# A nanobody against ribosomal protein S24e

A glutamate stands out from a helix of the archaeal 30S ribosomal protein S24e, offering its negative charge to any hydrogen bond donor in reach. This protein is our target, and the binder is a nanobody of 113 residues. All structures and binding effects here come from computation, and none is an experimental measurement.

Target sequence: MSLVDSKLVENKLVGRREVIAKISFTKPITRDEAKQLIAAHLNVDPARVVVRKIVYRTGSRLVDVYANVYNRVEDVKVFEPLYILVRNKLAERPKK

Starting binder: DVQLVESGGGLVQPGGSLRLSCAASESNFSKYAMAWYRQGPGEQRELVAVILTSGNTAYADSVKGRFTISRDNAKNMVYLLMSNLRPEDTAVYYCNRDGRPPWGQGTQVTVSS

The predicted pose of the binder on its target:
């Protein structure tokens, strides 16, 4: 797989970069794999990267990955909703 | 501290091949994605290839189909097999975990006729 293109918009109010990455793939990419690839591309600790959604295009070998890259790791749990944290293995679902 | 030692660079003609090696001192090597970066004269350091913890690989478009990244978790080694080398591949090559300090000294690859 390869990173074909990326758009990056800084959100100074929250202290994060909001990224749309286009990835060429031969098999489905996991959320964790997308996180690692974005982190490597941007030279950041993967703990600062939160994958919001992965969108496959019908009939193409491209996927759009929507991610937030926080300036500080501690801001992840402040600004991300619980369901995103659970999907990214940063929190557990409440039980009982 | 993590220590990274790159080796295997050299002078090679266009169309040639080289295999770069990276030795890492980290005990939990398999827990991290590992990557090769390169920096040409007057250029910023750029991602060339990454091997994820899953074993899946990703490449910059400029090297796709020519370069192959691999790892040996038992030996804490990362490799970059470069084939069909071009003058624009001339750079210092670095391996790294997550693109974070510390960086090694790198290994020079020069592609020249």
């Amino acid at each position: 797989m390869s990173l074909v293109d990326s758009k990056l918009v800084e959100n100074k109010l929250v202290g994060r970069r909001e990224v749309i990455a286009k990835i060429s793939f031969t098999k489905p990419i996991t959320r964790d794999e997308a996180k690692q690839l974005i982190a490597a591309h941007l030279n950041v600790d993967p703990a600062r990267v939160v994958v919001r959604k992965i969108v496959y295009r019908t009939g193409s070998r491209l996927v759009d990955v929507y991610a937030n890259v926080y300036n500080r790791v501690e801001d992840v749990k402040v600004f991300e909703p619980l369901y995103i944290l659970v999907r990214n293995k940063l929190a557990e679902r409440p039980k009982k | 501290d993590v220590q990274l030692v790159e080796s295997g660079g050299g002078l090679v003609q266009p169309g040639g091949s080289l295999r770069l090696s990276c030795a890492a001192s980290e005990s939990n090597f398999s827990k991290y994605a590992m990557a090769w970066y390169r920096q040409g004269p007057g250029e910023q350091r750029e991602l060339v290839a990454v091997i994820l913890t899953s074993g899946n690989t990703a490449y910059a478009d400029s090297v796709k189909g020519r370069f192959t990244i691999s790892r040996d978790n038992a030996k804490n080694m990362v490799y970059l097999l470069m084939s069909n080398l071009r003058p624009e591949d001339t750079a210092v090559y670095y391996c790294n975990r997550d693109g974070r300090p510390p960086w090694g000294q790198g290994t020079q690859v020069t592609v020249s006729s």

Numbering runs sequentially along each chain and follows no antibody scheme. The glutamate is target Glu33, and its helix continues through Gln36, Ala39 and Ala40 into a loop bearing Asn43, Val44 and Asp45, followed by Pro46. The binder's CDR2 lies against the helix and the target's N-terminal Met1, while CDR3 reaches Asp45 and Pro46.

Each candidate carries mutations made on the baseline, the best design so far, and is compared with it.

## CDR2 and CDR1 along the helix

We begin with S54L and Y59P in CDR2. Binder Ser54 hydrogen bonds to target Glu33, and Tyr59 makes a backbone hydrogen bond with target Met1. Relative to the baseline, the pair is predicted to make a far poorer binder. No reliable bound arrangement emerges. Leucine has no hydroxyl and proline no backbone NH, so either could be responsible.

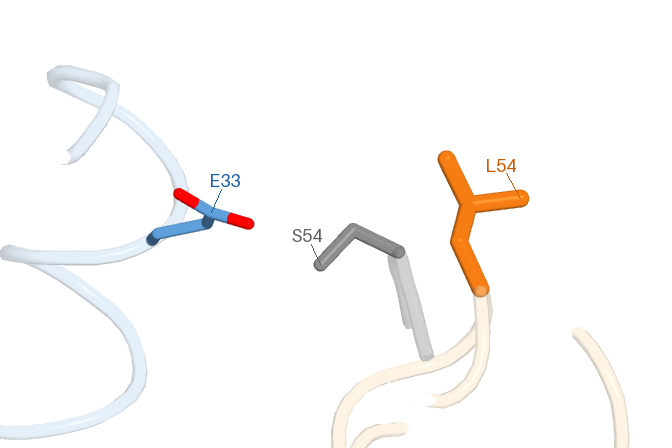
S54L laid onto the earlier pose by target Glu33, with the old side chain gray, the new one orange and target residues blue. In every panel, a dashed line is a polar contact in that particular model; the text counts only contacts that most of the models share.

Next come L52I and S54D. Binder Leu52 rests against target Met1, Glu33 and Gln36, close to the bond made by Ser54. With these mutations, the binder is expected to hold the target much less firmly, and its position becomes uncertain. Aspartate would bring a negative charge up to Glu33, although isoleucine's different branching may also matter.

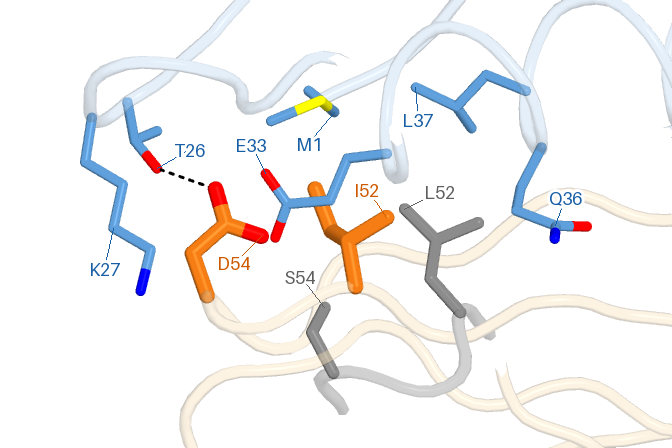
L52I and S54D near target Met1, Glu33 and Gln36.

A33F changes the binder's own position 33, in CDR1, where alanine touches target Gln36. The modelled complex is likely tighter than with the baseline. Phenylalanine keeps that contact and extends to target Ala39, Ala40 and Pro46, probably covering a nonpolar patch that a methyl group cannot reach. Elsewhere, binder Tyr37 gains contact with target Asn43, and binder Asn56 with Met1. A33F enters the baseline.

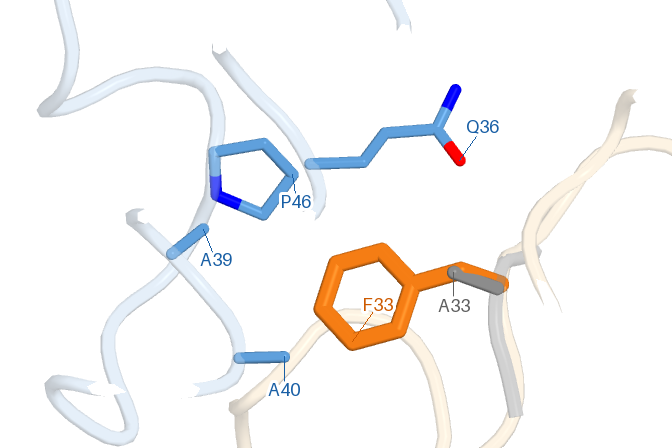
A33F among target Gln36, Ala39, Ala40 and Pro46.

## The N-terminus and its neighbours

The following candidate combines Y59R with R100H. In the new baseline, binder Tyr59 only grazes target Met1 and Ser2, while Arg100 in CDR3 forms a salt bridge with target Asp45. If both mutations are made, predicted binding is comparable, and the baseline stays. Arg59 makes backbone hydrogen bonds with target Met1 and Leu3, and binder Asn56 leaves Met1. His100 touches Asp45 without the salt bridge. Gains and losses may cancel, or each may be small.

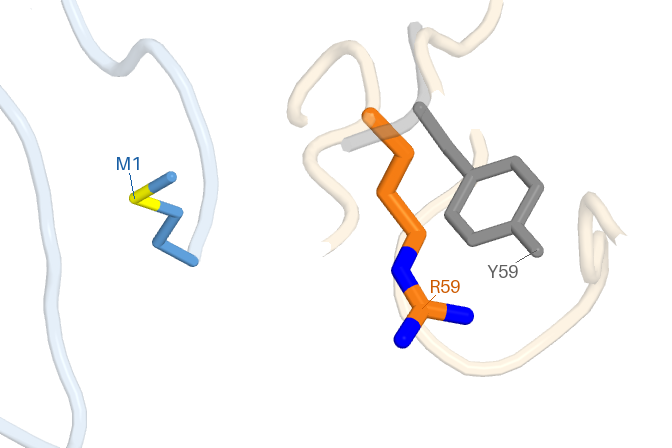
Y59R beside target Met1.

S54G and N56P replace two binder residues that hydrogen bond to target Glu33, with Asn56 also touching Met1. Against the baseline, they yield a much poorer binder in the prediction, one with no dependable placement. Both side-chain donors are gone, and glycine and proline may also reshape the loop.

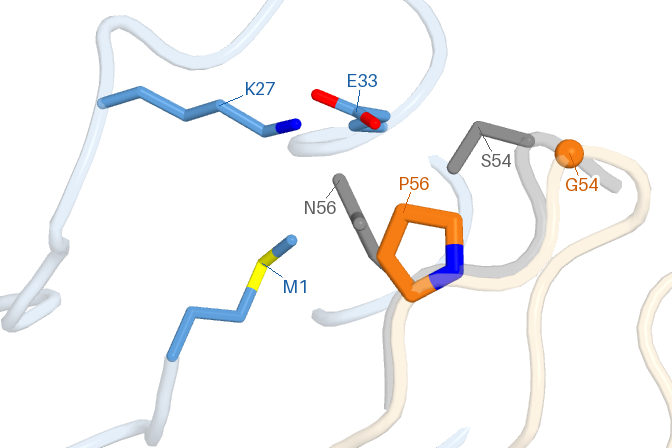
N56P and S54G laid onto the earlier pose, near target Met1, Lys27 and Glu33.

Now take L52G with T57D. Binder Leu52 spans target Met1, Glu33 and Gln36, whereas Thr57 only brushes Met1. The binder is predicted to grip the target far more weakly, and no convincing complex forms. Removing the leucine side chain plausibly leaves a gap, but the added charge could contribute too.

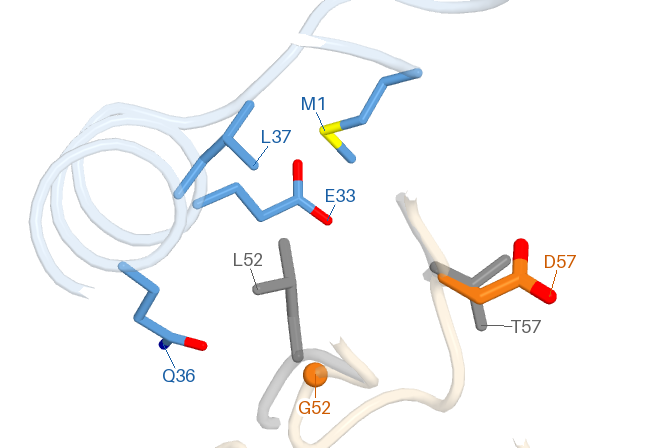
L52G and T57D laid onto the earlier pose, by target Met1, Glu33, Gln36 and Leu37.

## The end of the helix and the Asp45 loop

G99F alters a CDR3 glycine that lies at the fringe of target Asn43, Val44 and Asp45. The computed complex is likely much looser than with the baseline, and its geometry is unresolved. There is probably too little room here for an aromatic ring.

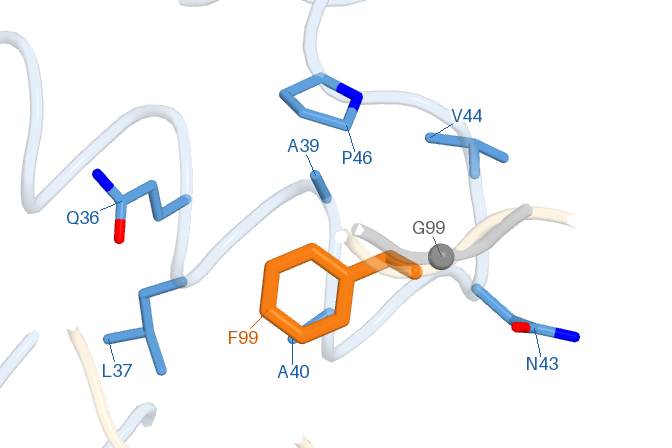
G99F laid onto the earlier pose, near target Ala40, Asn43, Val44 and Pro46.

Binder Val50, in CDR2, sits against target Ala40. If V50F is made, binding is expected to be far poorer. The binder finds no trustworthy position. Valine already reaches the helix, so a larger side chain may push the two surfaces apart.

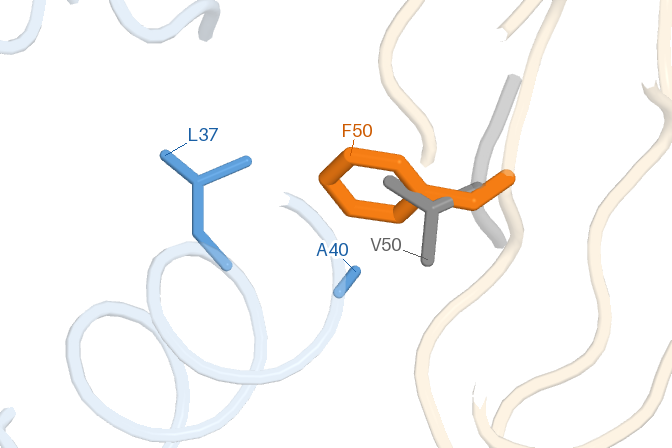
V50F next to target Leu37 and Ala40.

D98G and R100L remove two charges from CDR3: Asp98 contacts target Pro46, and Arg100 pairs with target Asp45. Relative to the baseline, they give a binder predicted to be equivalent, and neither is kept. Gly98 makes only glancing contact, and Leu100 leans on Asp45 with no ionic bond. The salt bridge seems dispensable, perhaps because water competes well for charges at the edge of an interface.

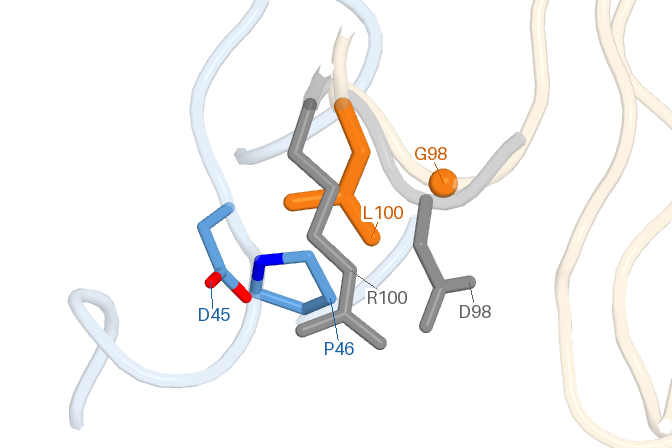
D98G and R100L by target Asp45 and Pro46.

Consider T57I with G99S. Binder Thr57 is in marginal contact with target Met1, as Gly99 is with the Asn43 to Asp45 loop. With this pair, the binder is predicted to hold the target more firmly. Ile57 makes a backbone hydrogen bond with Met1, and Ser99 settles against Asn43 and Val44. Serine may fill a space too small for phenylalanine, while isoleucine may favor an extended backbone. We cannot divide the credit, and both join A33F in the baseline.

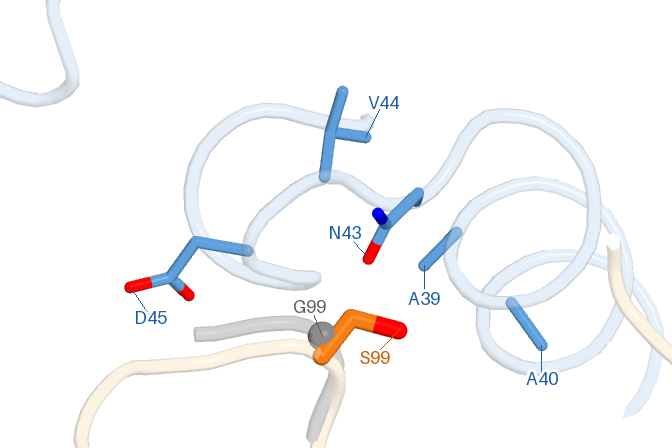
G99S beside target Asn43, Val44 and Asp45.

## The helix face and its flanks

L52K puts lysine where the binder's leucine meets target Met1, Glu33 and Gln36. The predicted complex is likely far looser than with the baseline, with no well-defined arrangement. A positive charge near Glu33 looks attractive on paper, but this position seems to need leucine's nonpolar shape.

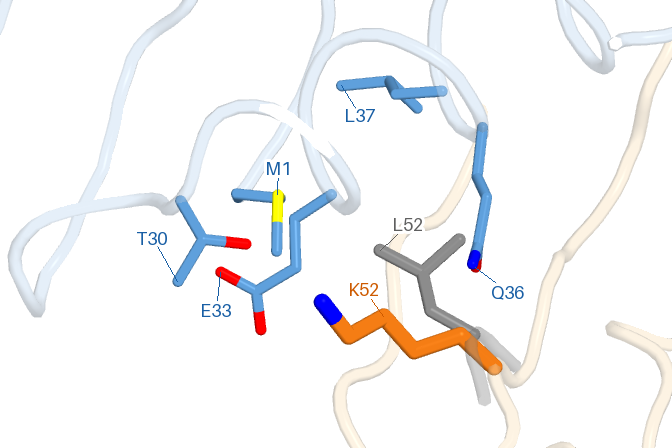
L52K laid onto the earlier pose, near target Met1, Glu33 and Gln36.

Binder Phe33 covers target Gln36, Ala39, Ala40 and Pro46. If F33L is made, modelled binding is much poorer. Leucine retains only Gln36, which suggests that the ring's reach matters. The original alanine also touched only Gln36, however, so lost contacts may not explain the full size of the drop.

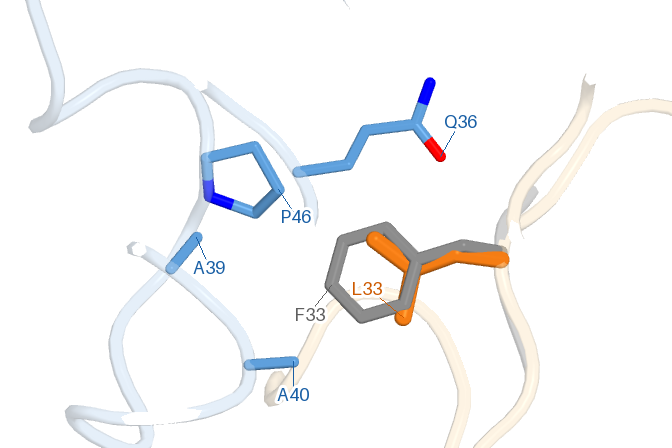
F33L facing target Gln36, Ala39, Ala40 and Pro46.

Y59D and R100P revisit binder Tyr59, which skims target Met1 and Ser2, and Arg100, the partner of target Asp45. Compared with the baseline, the result is an equivalent binder by prediction, so the baseline stands. Asp59 bonds through its backbone to target Met1 and Leu3 and also hydrogen bonds to Ser2. Binder Tyr37, Ala58 and Asp61 gain contacts with target Ala40, Leu37 and Leu3, respectively. Pro100 touches Asn43, but the salt bridge disappears, as do Ser99's contacts with Asn43 and Val44. One flank apparently gains what the other loses.

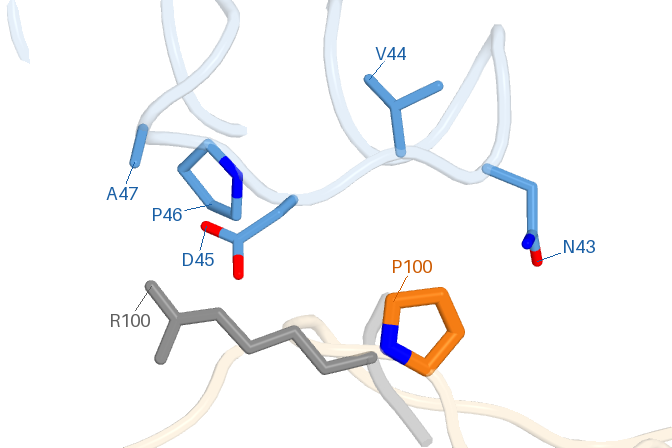
R100P near target Asn43, Asp45 and Pro46.

S54K changes only the binder serine that hydrogen bonds to target Glu33. With it, the binder is expected to hold on far less firmly, and it cannot be placed reliably. Lysine offers a complementary charge but is probably too long for a spot that suits a short hydroxyl side chain.

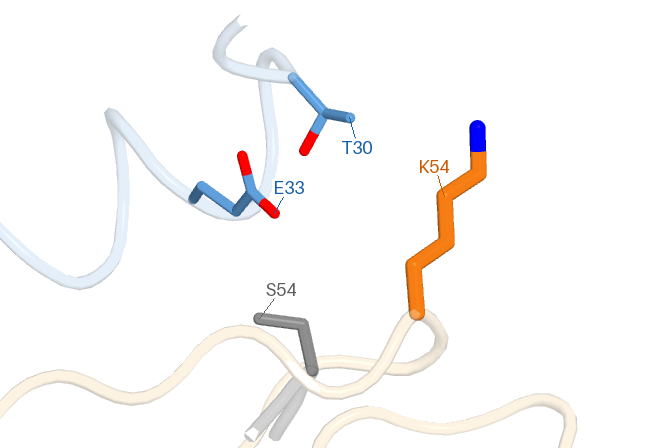
S54K near target Thr30 and Glu33.

F33L now appears with L52V. Binder Phe33 reaches from target Gln36 to Pro46, and Leu52 from Met1 to Gln36. The complex is likely much looser than with the baseline in the model, which settles on no clear pose. F33L is already costly alone, so we learn little about valine.

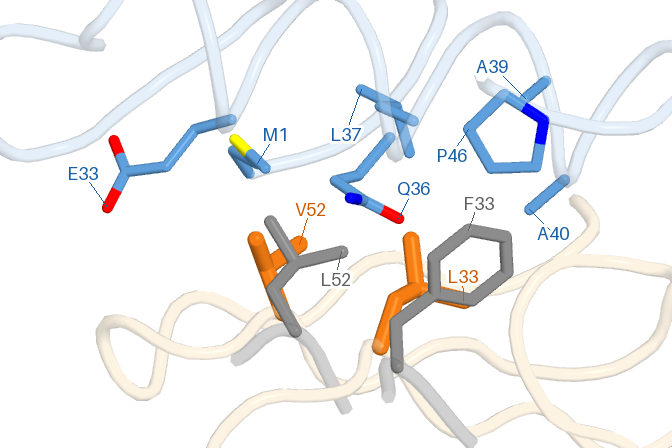
F33L and L52V along target Met1, Glu33, Gln36, Ala40 and Pro46.

Binder Asn56 hydrogen bonds to target Glu33. If N56D is made, predicted binding is far poorer, and the bound structure is in doubt. Size hardly changes, so the likely cause is chemical: an amide donor becomes a carboxylate that repels the glutamate.

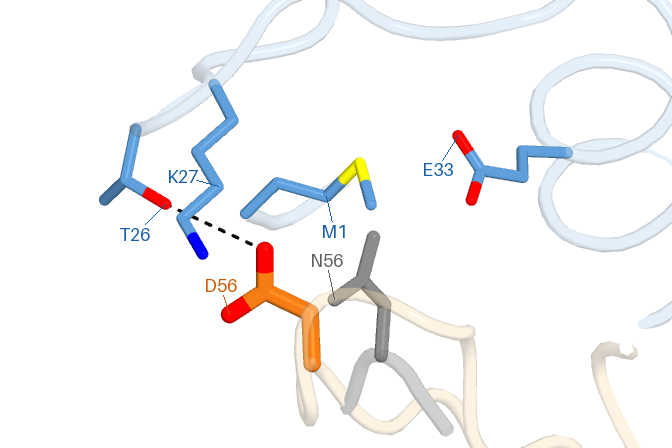
N56D near target Met1, Lys27 and Glu33.

Another candidate pairs F33L with S54A, replacing the binder's ring over target Ala39, Ala40 and Pro46 and its hydroxyl at target Glu33. Relative to the baseline, this is computed to be a much poorer binder, without a credible pose. Alanine cannot keep the side-chain hydrogen bond, but F33L alone could account for the outcome.

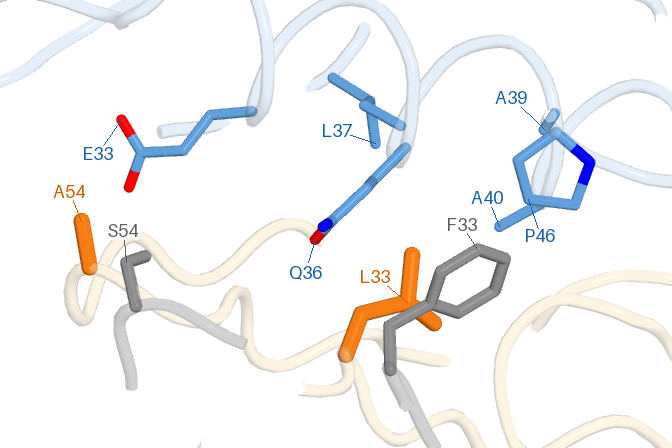
F33L and S54A by target Glu33, Gln36, Ala40 and Pro46.

F33H substitutes histidine for the binder phenylalanine lying across target Gln36, Ala39, Ala40 and Pro46. The binder's predicted hold is far weaker, and its placement is unclear. Histidine is flat but smaller and more polar, and it probably gives up favorable contact with water for little return on this patch.

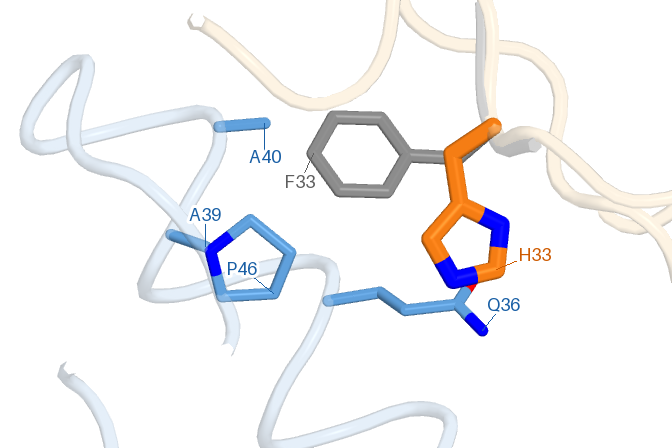
F33H laid onto the earlier pose, among target Gln36, Ala39, Ala40 and Pro46.

L52N exchanges the binder leucine between target Met1, Glu33 and Gln36 for asparagine. The modelled complex is likely far looser than with the baseline, and no reliable pose results. Asparagine branches as leucine does but is polar, so nonpolar character appears to matter here even beside polar neighbours.

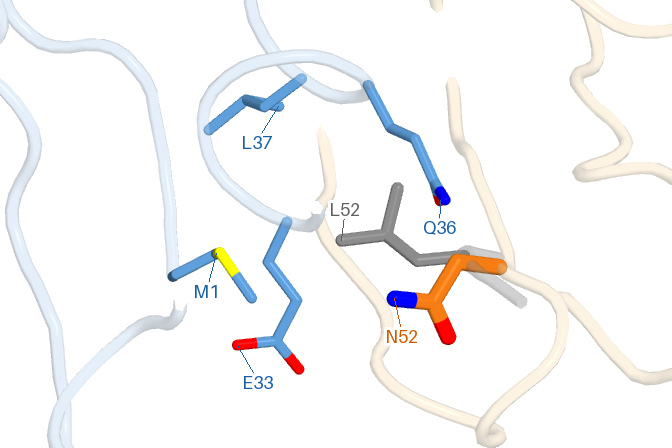
L52N laid onto the earlier pose, near target Met1, Glu33 and Gln36.

## The interface as a whole

The best design carries A33F, T57I and G99S. It is predicted to bind far better than the starting nanobody, with moderate confidence in the modelled interface.

Final binder: DVQLVESGGGLVQPGGSLRLSCAASESNFSKYFMAWYRQGPGEQRELVAVILTSGNIAYADSVKGRFTISRDNAKNMVYLLMSNLRPEDTAVYYCNRDSRPPWGQGTQVTVSS

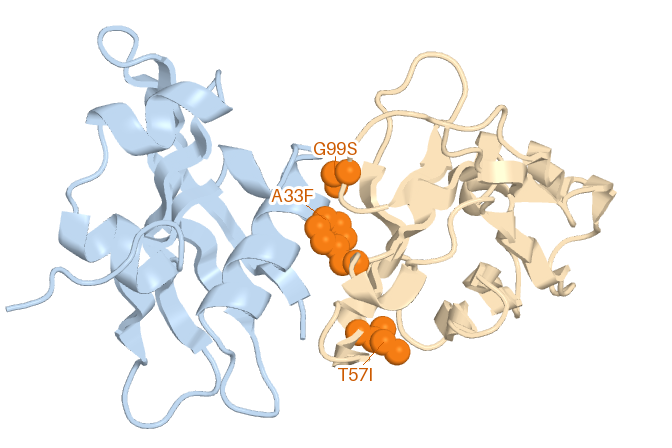
The final complex, with the target pale blue, the binder pale orange and the side chains that differ from the start as orange spheres.

The predictions favor a binder that fits the helix closely. Binder position 33 does best with phenylalanine over target Gln36, Ala39, Ala40 and Pro46, and poorly with leucine or histidine. Position 52 favors leucine over charged or polar replacements, and position 50 favors compact valine over a ring. Target Glu33 is best served by short, neutral donors, binder Ser54 and Asn56. Binder Thr53 and Tyr37 add hydrogen bonds to target Gln36 and the Ala40 backbone, though neither is varied here.

On the flanks, the predictions favor Ile57, bonded through its backbone to target Met1, together with a small Ser99 against target Asn43 and Val44. Binder positions 59, 98 and 100 accept several changes in combination, and the salt bridge to target Asp45 appears optional. They argue against bulk at binder positions 50 and 99, a long side chain at 54, and negative charge facing target Glu33.